# Fitting an antibody to a PIN domain, swap by swap

The surface this antibody covered was mostly helix: an exposed stretch with small polar side chains at one end, leucines and a tryptophan farther along, and charged residues scattered around them. Loops flanked it, including one near the C-terminus. The target was a PIN domain-containing protein from Hyphomicrobiales, and the binder was an antibody Fv, the paired heavy and light variable domains.

Target sequence: MSAGCDDRIVSEHLFLSVVTASEISAGIAKAEREGATTKAALLRDWWQAIECLYGARILPFDLRAANAAGAIVDRARAHRPGYEDIAIAATAEVRGLTILTENERHFAPLGCQC

Starting design: VH: EVQLVQSGAEVKKPGASVKVSCKASGYTLTNYVLYWVRQAPGQGLEWIGEIDPKRGVKNFNEKFKSRATLTVDTSTSTAYLELSSLRSEDTAVYYCARVQKSFYWGQGTLVTVSS VL: DIQMTQSPSSLSASVGDRVTITCKASQNIDFFLAWFQQKPGKAPKGLIRSLILLQSGVPSRFSGSGSGTDFTLTISSLQPEDFATYYCQQFYDKPFTFGQGTKVEIK

A model of the two together, with the target as the first chain:
Amino acid sequence: MSAGCDDRIVSEHLFLSVVTASEISAGIAKAEREGATTKAALLRDWWQAIECLYGARILPFDLRAANAAGAIVDRARAHRPGYEDIAIAATAEVRGLTILTENERHFAPLGCQC
Amino acid sequence: EVQLVQSGAEVKKPGASVKVSCKASGYTLTNYVLYWVRQAPGQGLEWIGEIDPKRGVKNFNEKFKSRATLTVDTSTSTAYLELSSLRSEDTAVYYCARVQKSFYWGQGTLVTVSS
Amino acid sequence: DIQMTQSPSSLSASVGDRVTITCKASQNIDFFLAWFQQKPGKAPKGLIRSLILLQSGVPSRFSGSGSGTDFTLTISSLQPEDFATYYCQQFYDKPFTFGQGTKVEIK
């Protein structure tokens, strides 16, 4: 929980996965490697604001989720989804939650000055 | 507290060069990307290029790439834009701006190019 | 280059009105959009970065929203000091282009 953010800005029913953190970090690393220095800087700044805003609502990929992910791999075998999507779905399933994926417009709905 | 203070107005002839300075205070210059933008009289804003002093990266609008030079002097916390082969259409207010967490802009430097 | 198109080009509104300004990108720019305010004879001032993140010291009546290629700056209750021209800028790919601006006049 970030102390500097107004909690009215984000619904307490909205969650993120640590897999999203990994995907964003990979995007930052790619932008830096490619010399896209402003994109990398803004992405770092944006992700820091999201970490501040969501806090404990960024959910781990723990052992329960990992076990559920194995079952999802088999259920979805015809579609061959990426493991990142499977991990997010598993995390949501074991907790009975809705987890936001990247490109969701709801991440930081109003100004957090973190 | 964060301030970007630019050098004063310049009058130049076509074909000359101009070097605009941007002195940073209230933060560590090398920790932020700094970019340059210009605004012709009565016109909108046009991005020229950027410099990331910490990573040693420079990127340019292709329109300016052959004529623009971006440098930083870390000992004086000052960034520079040099634009060569000036034309009358280069007449504009030139701004430096800090990118990232919060955007801060210099006060602008009017460069007038006339015969 | 990514084209940024603002609308309207100008508007007049009364103190207390809700004002919306739109910015349309010629391609998906994710959330790499910022909004700036510029008063006559002054440098631009940052309002919102990364689509929705309010800059420090900016009043909470300013907010940003958007989807894909369509973005909106909203002023929930217009104040006399909000007379200015507003610009969007994309940071998705260079050159980092601006919209043409929207002039807001207070009645």
């Amino acid at each position: 929980m970030s102390a500097g953010c107004d909690d009215r800005i984000v619904s307490e029913h909205l969650f993120l996965s640590v897999v999203t953190a990994s995907e964003i970090s990979a995007g930052i690393a790619k932008a830096e490697r490619e010399g896209a220095t402003t994109k990398a800087a803004l992405l770092r700044d944006w992700w820091q604001a999201i970490e501040c805003l969501y806090g404990a609502r960024i959910l781990p990929f723990d052992l329960r989720a990992a076990n559920a992910a194995g079952a999802i791999v088999d259920r979805a075998r015809a579609h061959r989804p990426g493991y990142e999507d499977i991990a997010i779905a598993a995390t949501a399933e074991v907790r009975g939650l809705t987890i936001l994926t990247e490109n969701e417009r709801h991440f930081a709905p109003l100004g957090c000055q973190c | 507290e964060v301030q970007l203070v630019q050098s004063g107005a310049e009058v130049k002839k076509p074909g000359a060069s101009v070097k605009v300075s941007c002195k940073a205070s209230g933060y560590t210059l090398t920790n932020y990307v700094l970019y340059w933008v210009r605004q012709a009289p009565g016109q909108g804003l046009e991005w020229i290029g950027e410099i990331d002093p910490k990573r040693g990266v420079k990127n340019f609008n292709e329109k300016f790439k052959s004529r623009a030079t971006l440098t930083v002097d870390t000992s004086t916390s000052t960034a520079y834009l040099e634009l060569s082969s000036l034309r009358s259409e280069d007449t504009a207010v030139y701004y430096c701006a800090r990118v990232q967490k919060s955007f801060y802009w210099g006060q602008g430097t009017l460069v007038t190019v006339s015969s | 280059d990514i084209q940024m198109t603002q609308s309207p080009s100008s508007l007049s509104a009364s103190v207390g009105d809700r004002v919306t300004i739109t910015c349309k990108a010629s391609q998906n720019i994710d959330f790499f959009l910022a909004w700036f305010q510029q008063k006559p004879g002054k440098a631009p001032k940052g309002l919102i970065r990364s689509l929705i993140l309010l800059q420090s010291g900016v009043p909470s009546r300013f907010s940003g929203s958007g989807s894909g290629t369509d973005f909106t700056l909203t002023i929930s209750s217009l104040q006399p000091e909000d007379f200015a021209t507003y610009y969007c800028q994309q940071f998705y790919d260079k050159p980092f282009t601006f919209g043409q601006g929207t002039k807001v006049e207070i009645k």

Positions are numbered sequentially along each chain, rather than by an antibody numbering scheme. Binder residues are labelled heavy or light, and residues without a chain label belong to the target. The structures and binding effects described here may be plausible, but all were predicted and none was measured.

At the start, the heavy chain covered the region around G35, T37 and T38, while the light chain lay along K39, L43, D45 and W46. Both reached L42. A script chose the swaps, and each trial was built on the running best and compared with it.

## Trial 1: F to D at light position 32

Light F32, in CDR-L1, rested against K39, L42 and L43. Swapping it for aspartate was computed to be unfavorable.

Light D32 only grazed K39 and left both leucines. Nearby, heavy F103 came away from L42 and light Y92 lost its backbone hydrogen bond to K39, although heavy K101 gained a hydrogen bond to Q48. A negative charge near lysine can look attractive, but a short carboxylate was probably a poor replacement for a ring covering nonpolar surface.

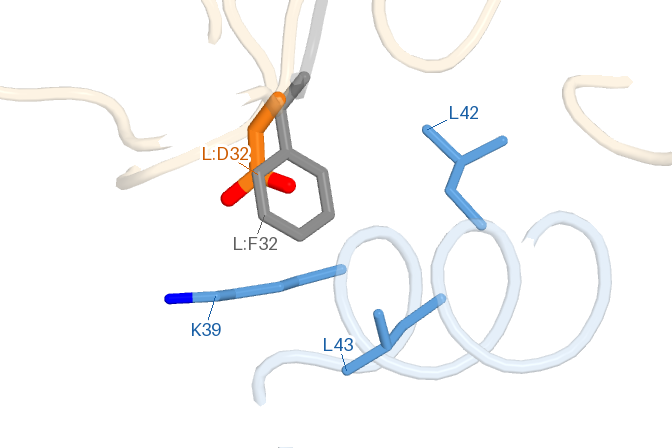
The F to D swap at light position 32 beside K39, L42 and L43, with the old side chain in gray, the new one in orange and target residues in blue. Throughout, dashed lines are the polar contacts of just the one model drawn; the text follows the consensus of the predictions, so the two can differ.

## Trial 2: S to N at light position 56

Light S56, in CDR-L2, had no lasting contact with the target. With asparagine there, computed binding stayed about level.

Light N56 made no lasting contact either, so this was likely just an exchange of polar groups outside the interface. The hydrogen bond between heavy K101 and Q48 appeared again, without evident benefit.

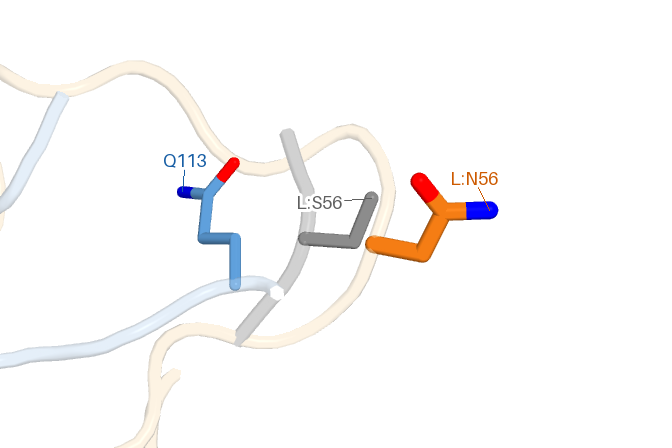
The S to N swap at light position 56, shown with Q113.

## Trial 3: F to L at light position 32

This trial put leucine in place of the light F32 ring that lay against K39, L42 and L43. The swap was predicted to be tolerated, and the starting design remained the running best.

The binder shifted its pose, with light L32 touching K39 and L43 but no longer L42. Set beside the aspartate result, this suggested that nonpolar bulk mattered more here than aromaticity.

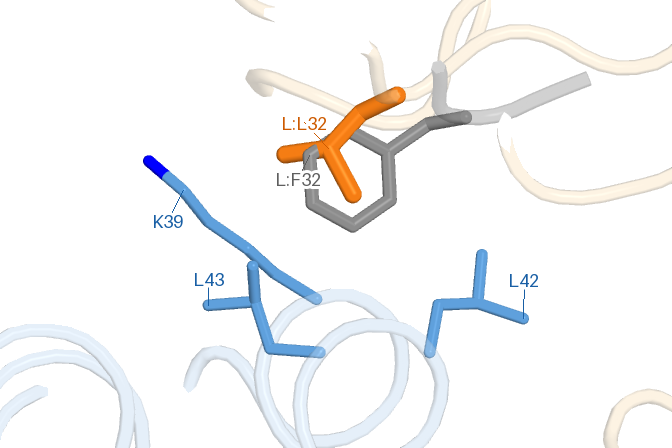
The F to L swap at light position 32, with K39, L42 and L43.

## Trial 4: F to D at light position 31 and F to W at light position 32

Neighboring CDR-L1 rings changed together: light F31 had covered L43 and W46, and light F32 had covered K39, L42 and L43. The modelled interaction got weaker.

Light W32 kept the old ring's partners. Light D31, however, gave up L43 and W46 for a glancing approach to R105, and light S50 also lost touch with W46. Uncovering that hydrophobic patch was a likely cost, though neither swap was tested alone.

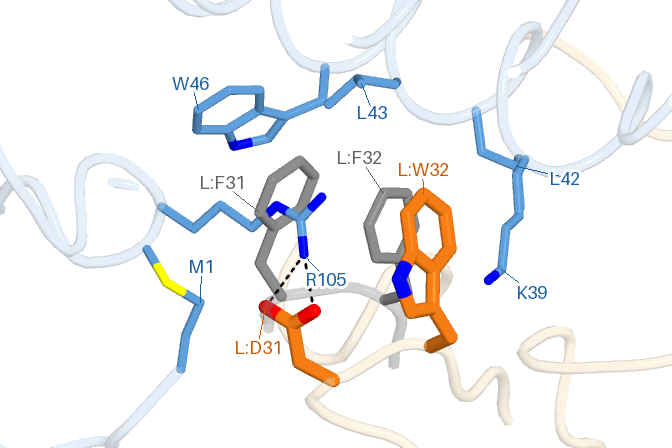
The swaps F to D at light position 31 and F to W at light position 32, with K39, L42, L43, W46 and R105.

## Trial 5: F to Y at light position 32

Tyrosine added a hydroxyl to the light F32 ring, the one facing K39, L42 and L43. This was expected to leave affinity essentially unchanged.

Light Y32 held on to K39 and L42 but not L43. Elsewhere, light I52 reached L110 and heavy K101 bonded to Q48. Since leucine and tyrosine each gave up a different target leucine at no clear cost, this position seemed to need hydrophobic cover more than one exact fit.

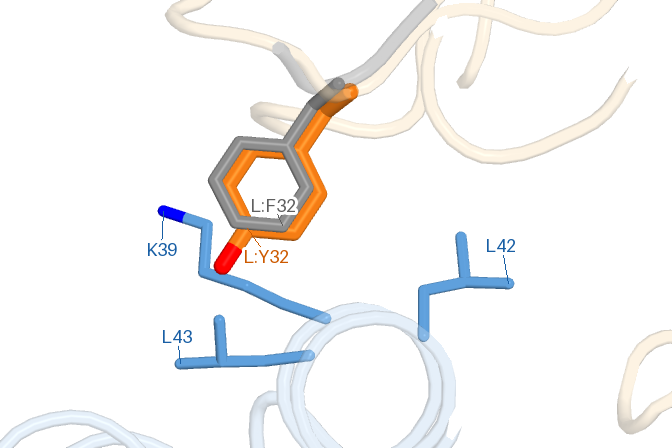
The F to Y swap at light position 32, next to K39, L42 and L43.

## Trial 6: Y to D at light position 92

Light Y92, in CDR-L3, leaned on K39 and made a backbone hydrogen bond to it. Computed binding hardly moved when it became aspartate.

Light D92 preserved the backbone bond and traded the ring's packing for a salt bridge to K39, while heavy K101 again reached Q48. Charged groups must shed some water to pair up, so the salt bridge may have done no more than repay the lost packing.

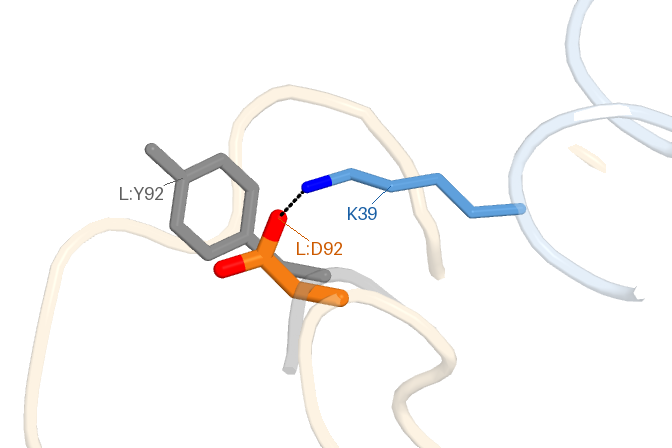
The Y to D swap at light position 92, with K39.

## Trial 7: K to E at heavy position 101 and Y to W at light position 92

Heavy K101, in CDR-H3, only brushed D45, while light Y92 met K39 through both packing and a backbone hydrogen bond. Together, the charge reversal and the larger ring were predicted to be tolerated, with no gain.

Heavy E101 remained at the fringe of D45, perhaps too loosely placed for repulsion to matter much. Light W92 engaged K39 as tyrosine had. Heavy F103 slipped off L42 without an apparent penalty.

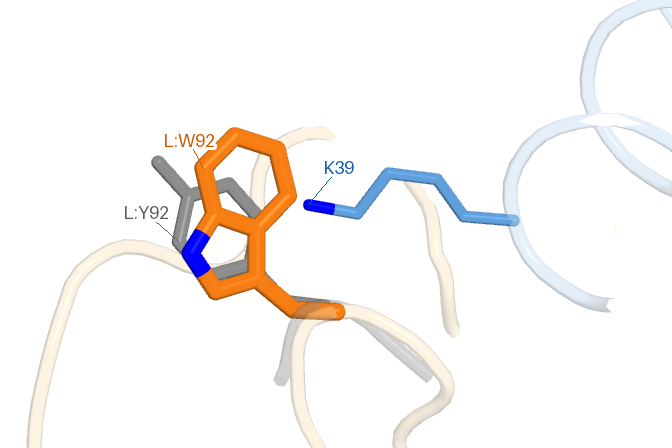
The Y to W swap at light position 92, shown against K39.

## Trial 8: Y to W at light position 92

Here tryptophan alone replaced light Y92, the residue lying against K39 and bonded to it through the backbone. The modelled interaction was about as strong as before.

Light W92 kept both interactions, and light I52 picked up L110. Tyrosine, aspartate and tryptophan all supported the backbone bond, which may explain why such different side chains were interchangeable. The result also implied that glutamate at heavy position 101 had done little in the previous trial.

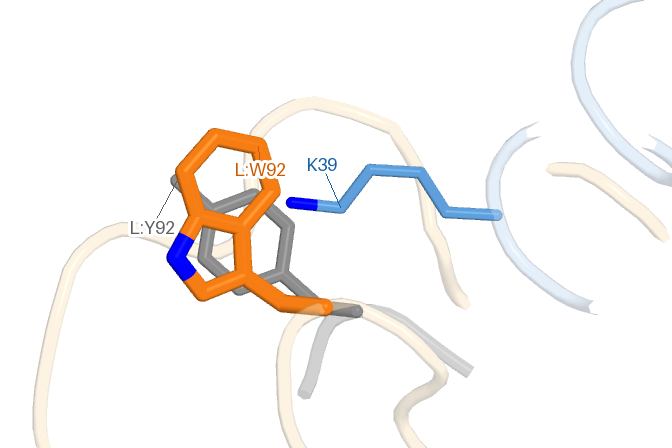
The Y to W swap at light position 92, beside K39.

## Trial 9: I to V at light position 52

Light I52, in CDR-L2, sat against A108 in the loop near the target's C-terminus. Shortening it to valine was computed to be neutral, so the starting design was still the running best.

Light V52 touched both A108 and L110. Valine is branched and nonpolar like isoleucine, and presumably offered this loop much the same surface.

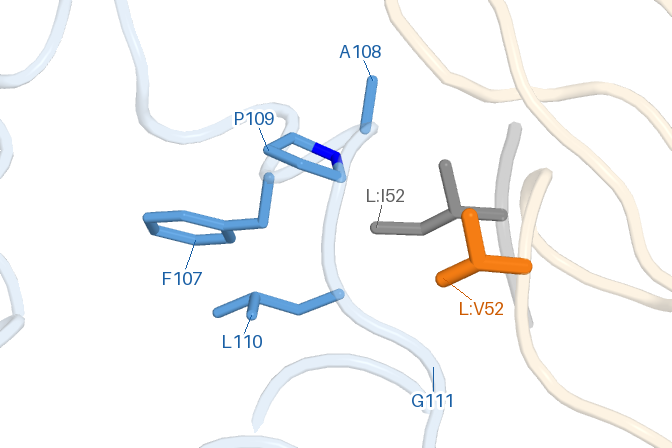
The I to V swap at light position 52, alongside the loop from F107 to G111.

## Trial 10: K to Y at heavy position 101 and R to F at light position 49

Both original residues were near D45. Heavy K101 skimmed it, while light R49, a framework residue, lay against it and formed a salt bridge. The pair of swaps was predicted to be damaging.

Heavy Y101 settled against D45, made a backbone hydrogen bond to it and also bonded to Q48. Light F49 met L42 instead of D45, the pose shifted, and heavy F103 left L42. Depriving D45 of its positive partner may have outweighed the new contacts, but the trial could not separate the swaps.

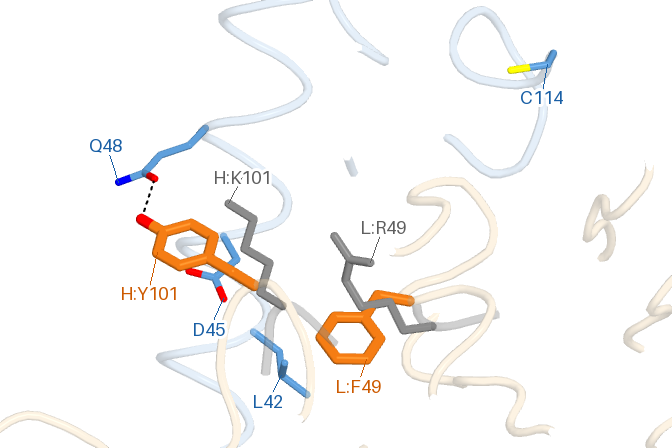
The swaps K to Y at heavy position 101 and R to F at light position 49, with L42, D45 and Q48.

## Trial 11: D to P at heavy position 52

Heavy D52, in CDR-H2, sat against T37 and hydrogen-bonded to it. With proline in its place, computed binding went down.

Heavy P52 still touched T37, but the hydrogen bond was gone, and heavy V57 lost both G35 and T37. Heavy R55 also moved away from the like-charged R44, a possible relief that did not compensate. Proline lacks a polar side chain and restricts the backbone, so it probably unsettled the loop as well as removing the bond.

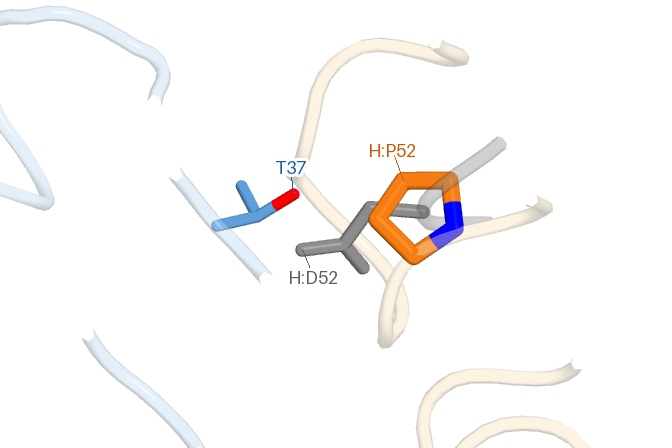
The D to P swap at heavy position 52, with T37.

## Trial 12: F to W at light position 31 and S to K at light position 56

Light F31 lay on L43 and W46, whereas light S56 had no regular partner on the target. Making both swaps was expected to reduce affinity.

Light W31 retained L43 and W46 and extended to F107, light K56 found no partner, and the pose shifted. These contacts did not explain the loss. The larger ring may have nudged the binder out of place, but an effect of the added charge could not be excluded.

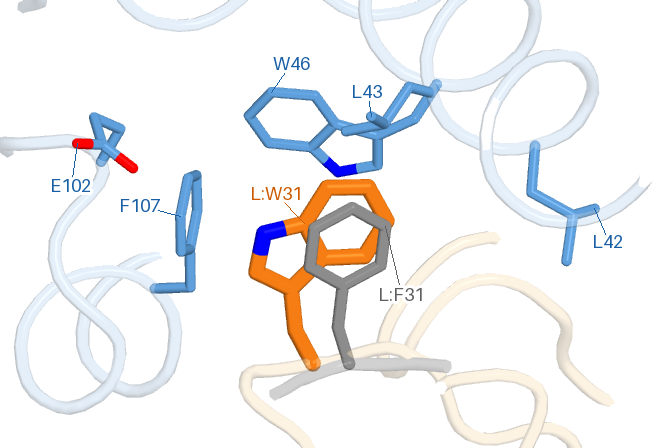
The F to W swap at light position 31, among L42, L43, W46 and F107.

## Trial 13: I to S at light position 52

Small, polar serine replaced light I52, which had rested on A108. The swap was predicted to be advantageous, and this design became the running best.

Light S52 made only faint contact with A108, P109 and L110. Heavy K101 bonded to Q48, but that bond had also appeared in neutral and unfavorable trials, so the contacts offered no clear explanation. Since valine had changed little, the loop may have preferred a neighbor that was smaller still, or more polar.

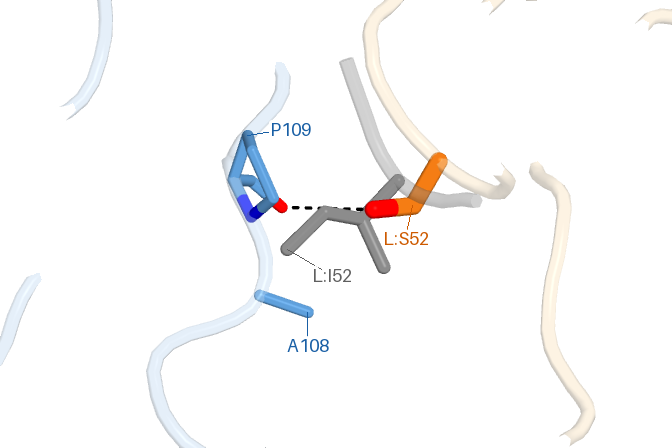
The I to S swap at light position 52, near A108 and P109.

## Trial 14: V to T at heavy position 33 and S to L at light position 50

In the running best, now carrying light S52, heavy V33 of CDR-H1 pressed against T37 and light S50 of CDR-L2 against W46. With both swapped, the modelled interaction got much weaker.

Heavy T33 was only loosely in touch with T37 and T38, and the hydrogen bond to T37 passed from heavy D52 to heavy E50. Light L50 reached L42 as well as W46, but light R49 stopped lying against D45 and light L53 left A49. Leucine may have crowded a tight spot while threonine disturbed the arrangement around T37. Either or both could have been responsible.

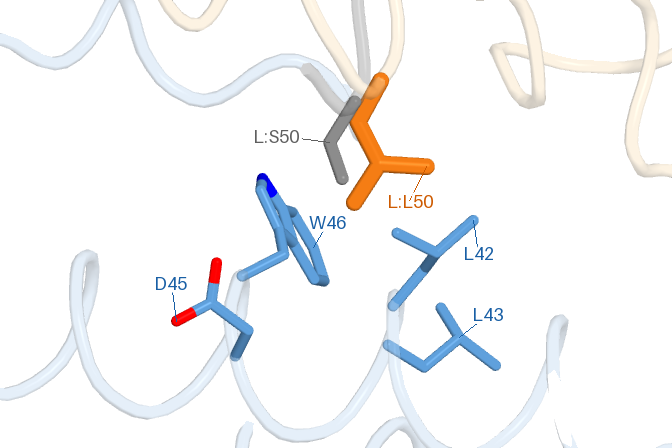
The S to L swap at light position 50, with L42, L43, D45 and W46.

## Trial 15: Q to G at heavy position 100 and F to Y at light position 91

Heavy Q100, in CDR-H3, had leaned on A41, and light F91, in CDR-L3, had covered T38 and L42. This combination was computed to be favorable, and both swaps joined light S52 in the running best.

Light Y91 kept T38 and L42, while heavy G100 just skirted L42. Heavy Y35 came into contact with T38, and heavy K101 exchanged its bond to Q48 for one to the backbone of C114. Light R49 no longer lay against D45, though their salt bridge survived. Glycine may have freed the loop to settle differently, or the added hydroxyl may have adjusted the fit; neither swap could be credited alone.

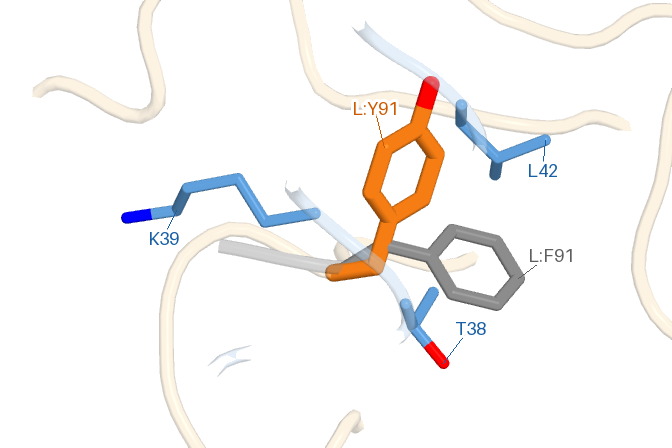
The F to Y swap at light position 91, with T38, K39 and L42.

## Trial 16: Y to T at heavy position 35

Heavy Y35, in CDR-H1, now rested against T38. Replacing it with threonine was predicted to be tolerated but brought no advantage, so tyrosine stayed.

Heavy T35 had no persistent target contact, while light R49 settled back against D45. The ring's contact with T38 was apparently dispensable, making it an unlikely sole explanation for the previous gain.

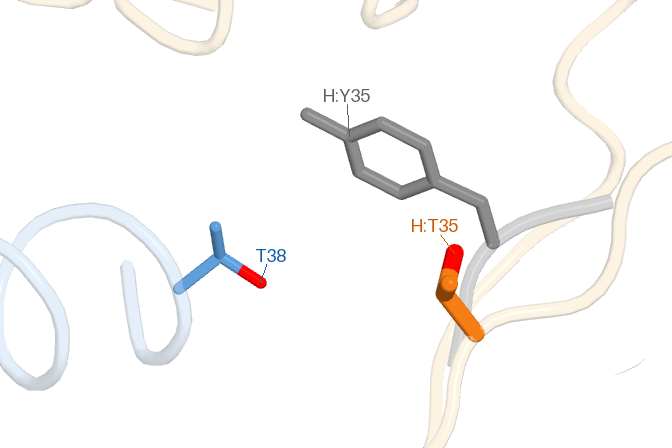
The Y to T swap at heavy position 35, with T38.

## The overall best design

Final design: VH: EVQLVQSGAEVKKPGASVKVSCKASGYTLTNYVLYWVRQAPGQGLEWIGEIDPKRGVKNFNEKFKSRATLTVDTSTSTAYLELSSLRSEDTAVYYCARVGKSFYWGQGTLVTVSS VL: DIQMTQSPSSLSASVGDRVTITCKASQNIDFFLAWFQQKPGKAPKGLIRSLSLLQSGVPSRFSGSGSGTDFTLTISSLQPEDFATYYCQQYYDKPFTFGQGTKVEIK

The overall best came from trial 15 and carried I to S at light position 52, Q to G at heavy position 100 and F to Y at light position 91. Its computed binding was far better than that of the start, although confidence in the modelled interface was only moderate. In this model, light D30 also formed a salt bridge with R105, and light L53 touched W46 and P109.

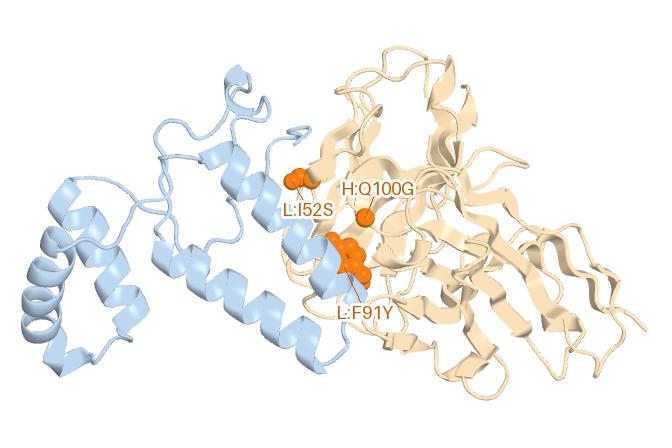
The final complex, with the target in pale blue, the binder in pale orange and the side chains that differ from the start as orange spheres.

## What this target wants from a binder

The predictions favored polar partners at one end of the site and hydrophobic cover along the helix. Heavy D52 and heavy E50 supplied hydrogen bonds to T37 and T38, and heavy N59 bonded to the backbone of G35. Heavy V33 and V57 and light F96 provided nonpolar contact around them, while heavy V99 and light Y91 covered L42. Of these, only heavy D52 was changed alone, and proline there was unfavorable.

On the light chain, the models favored a sizeable, largely nonpolar side chain at position 32, where F, L and Y all served and D did not. Light position 92 was permissive, keeping its backbone bond to K39 with either a ring or an acid. The gains came from small, polar serine at light position 52 and from heavy G100 together with light Y91.

Paired swaps gave more tentative support for keeping light F31 over L43 and W46, light R49 opposite D45, small light S50 beside W46, and heavy V33 against T37. Above all, the predictions argued against putting charge on the leucine patch, disturbing the loop around T37, or assuming that a bigger side chain with more contacts would bind better.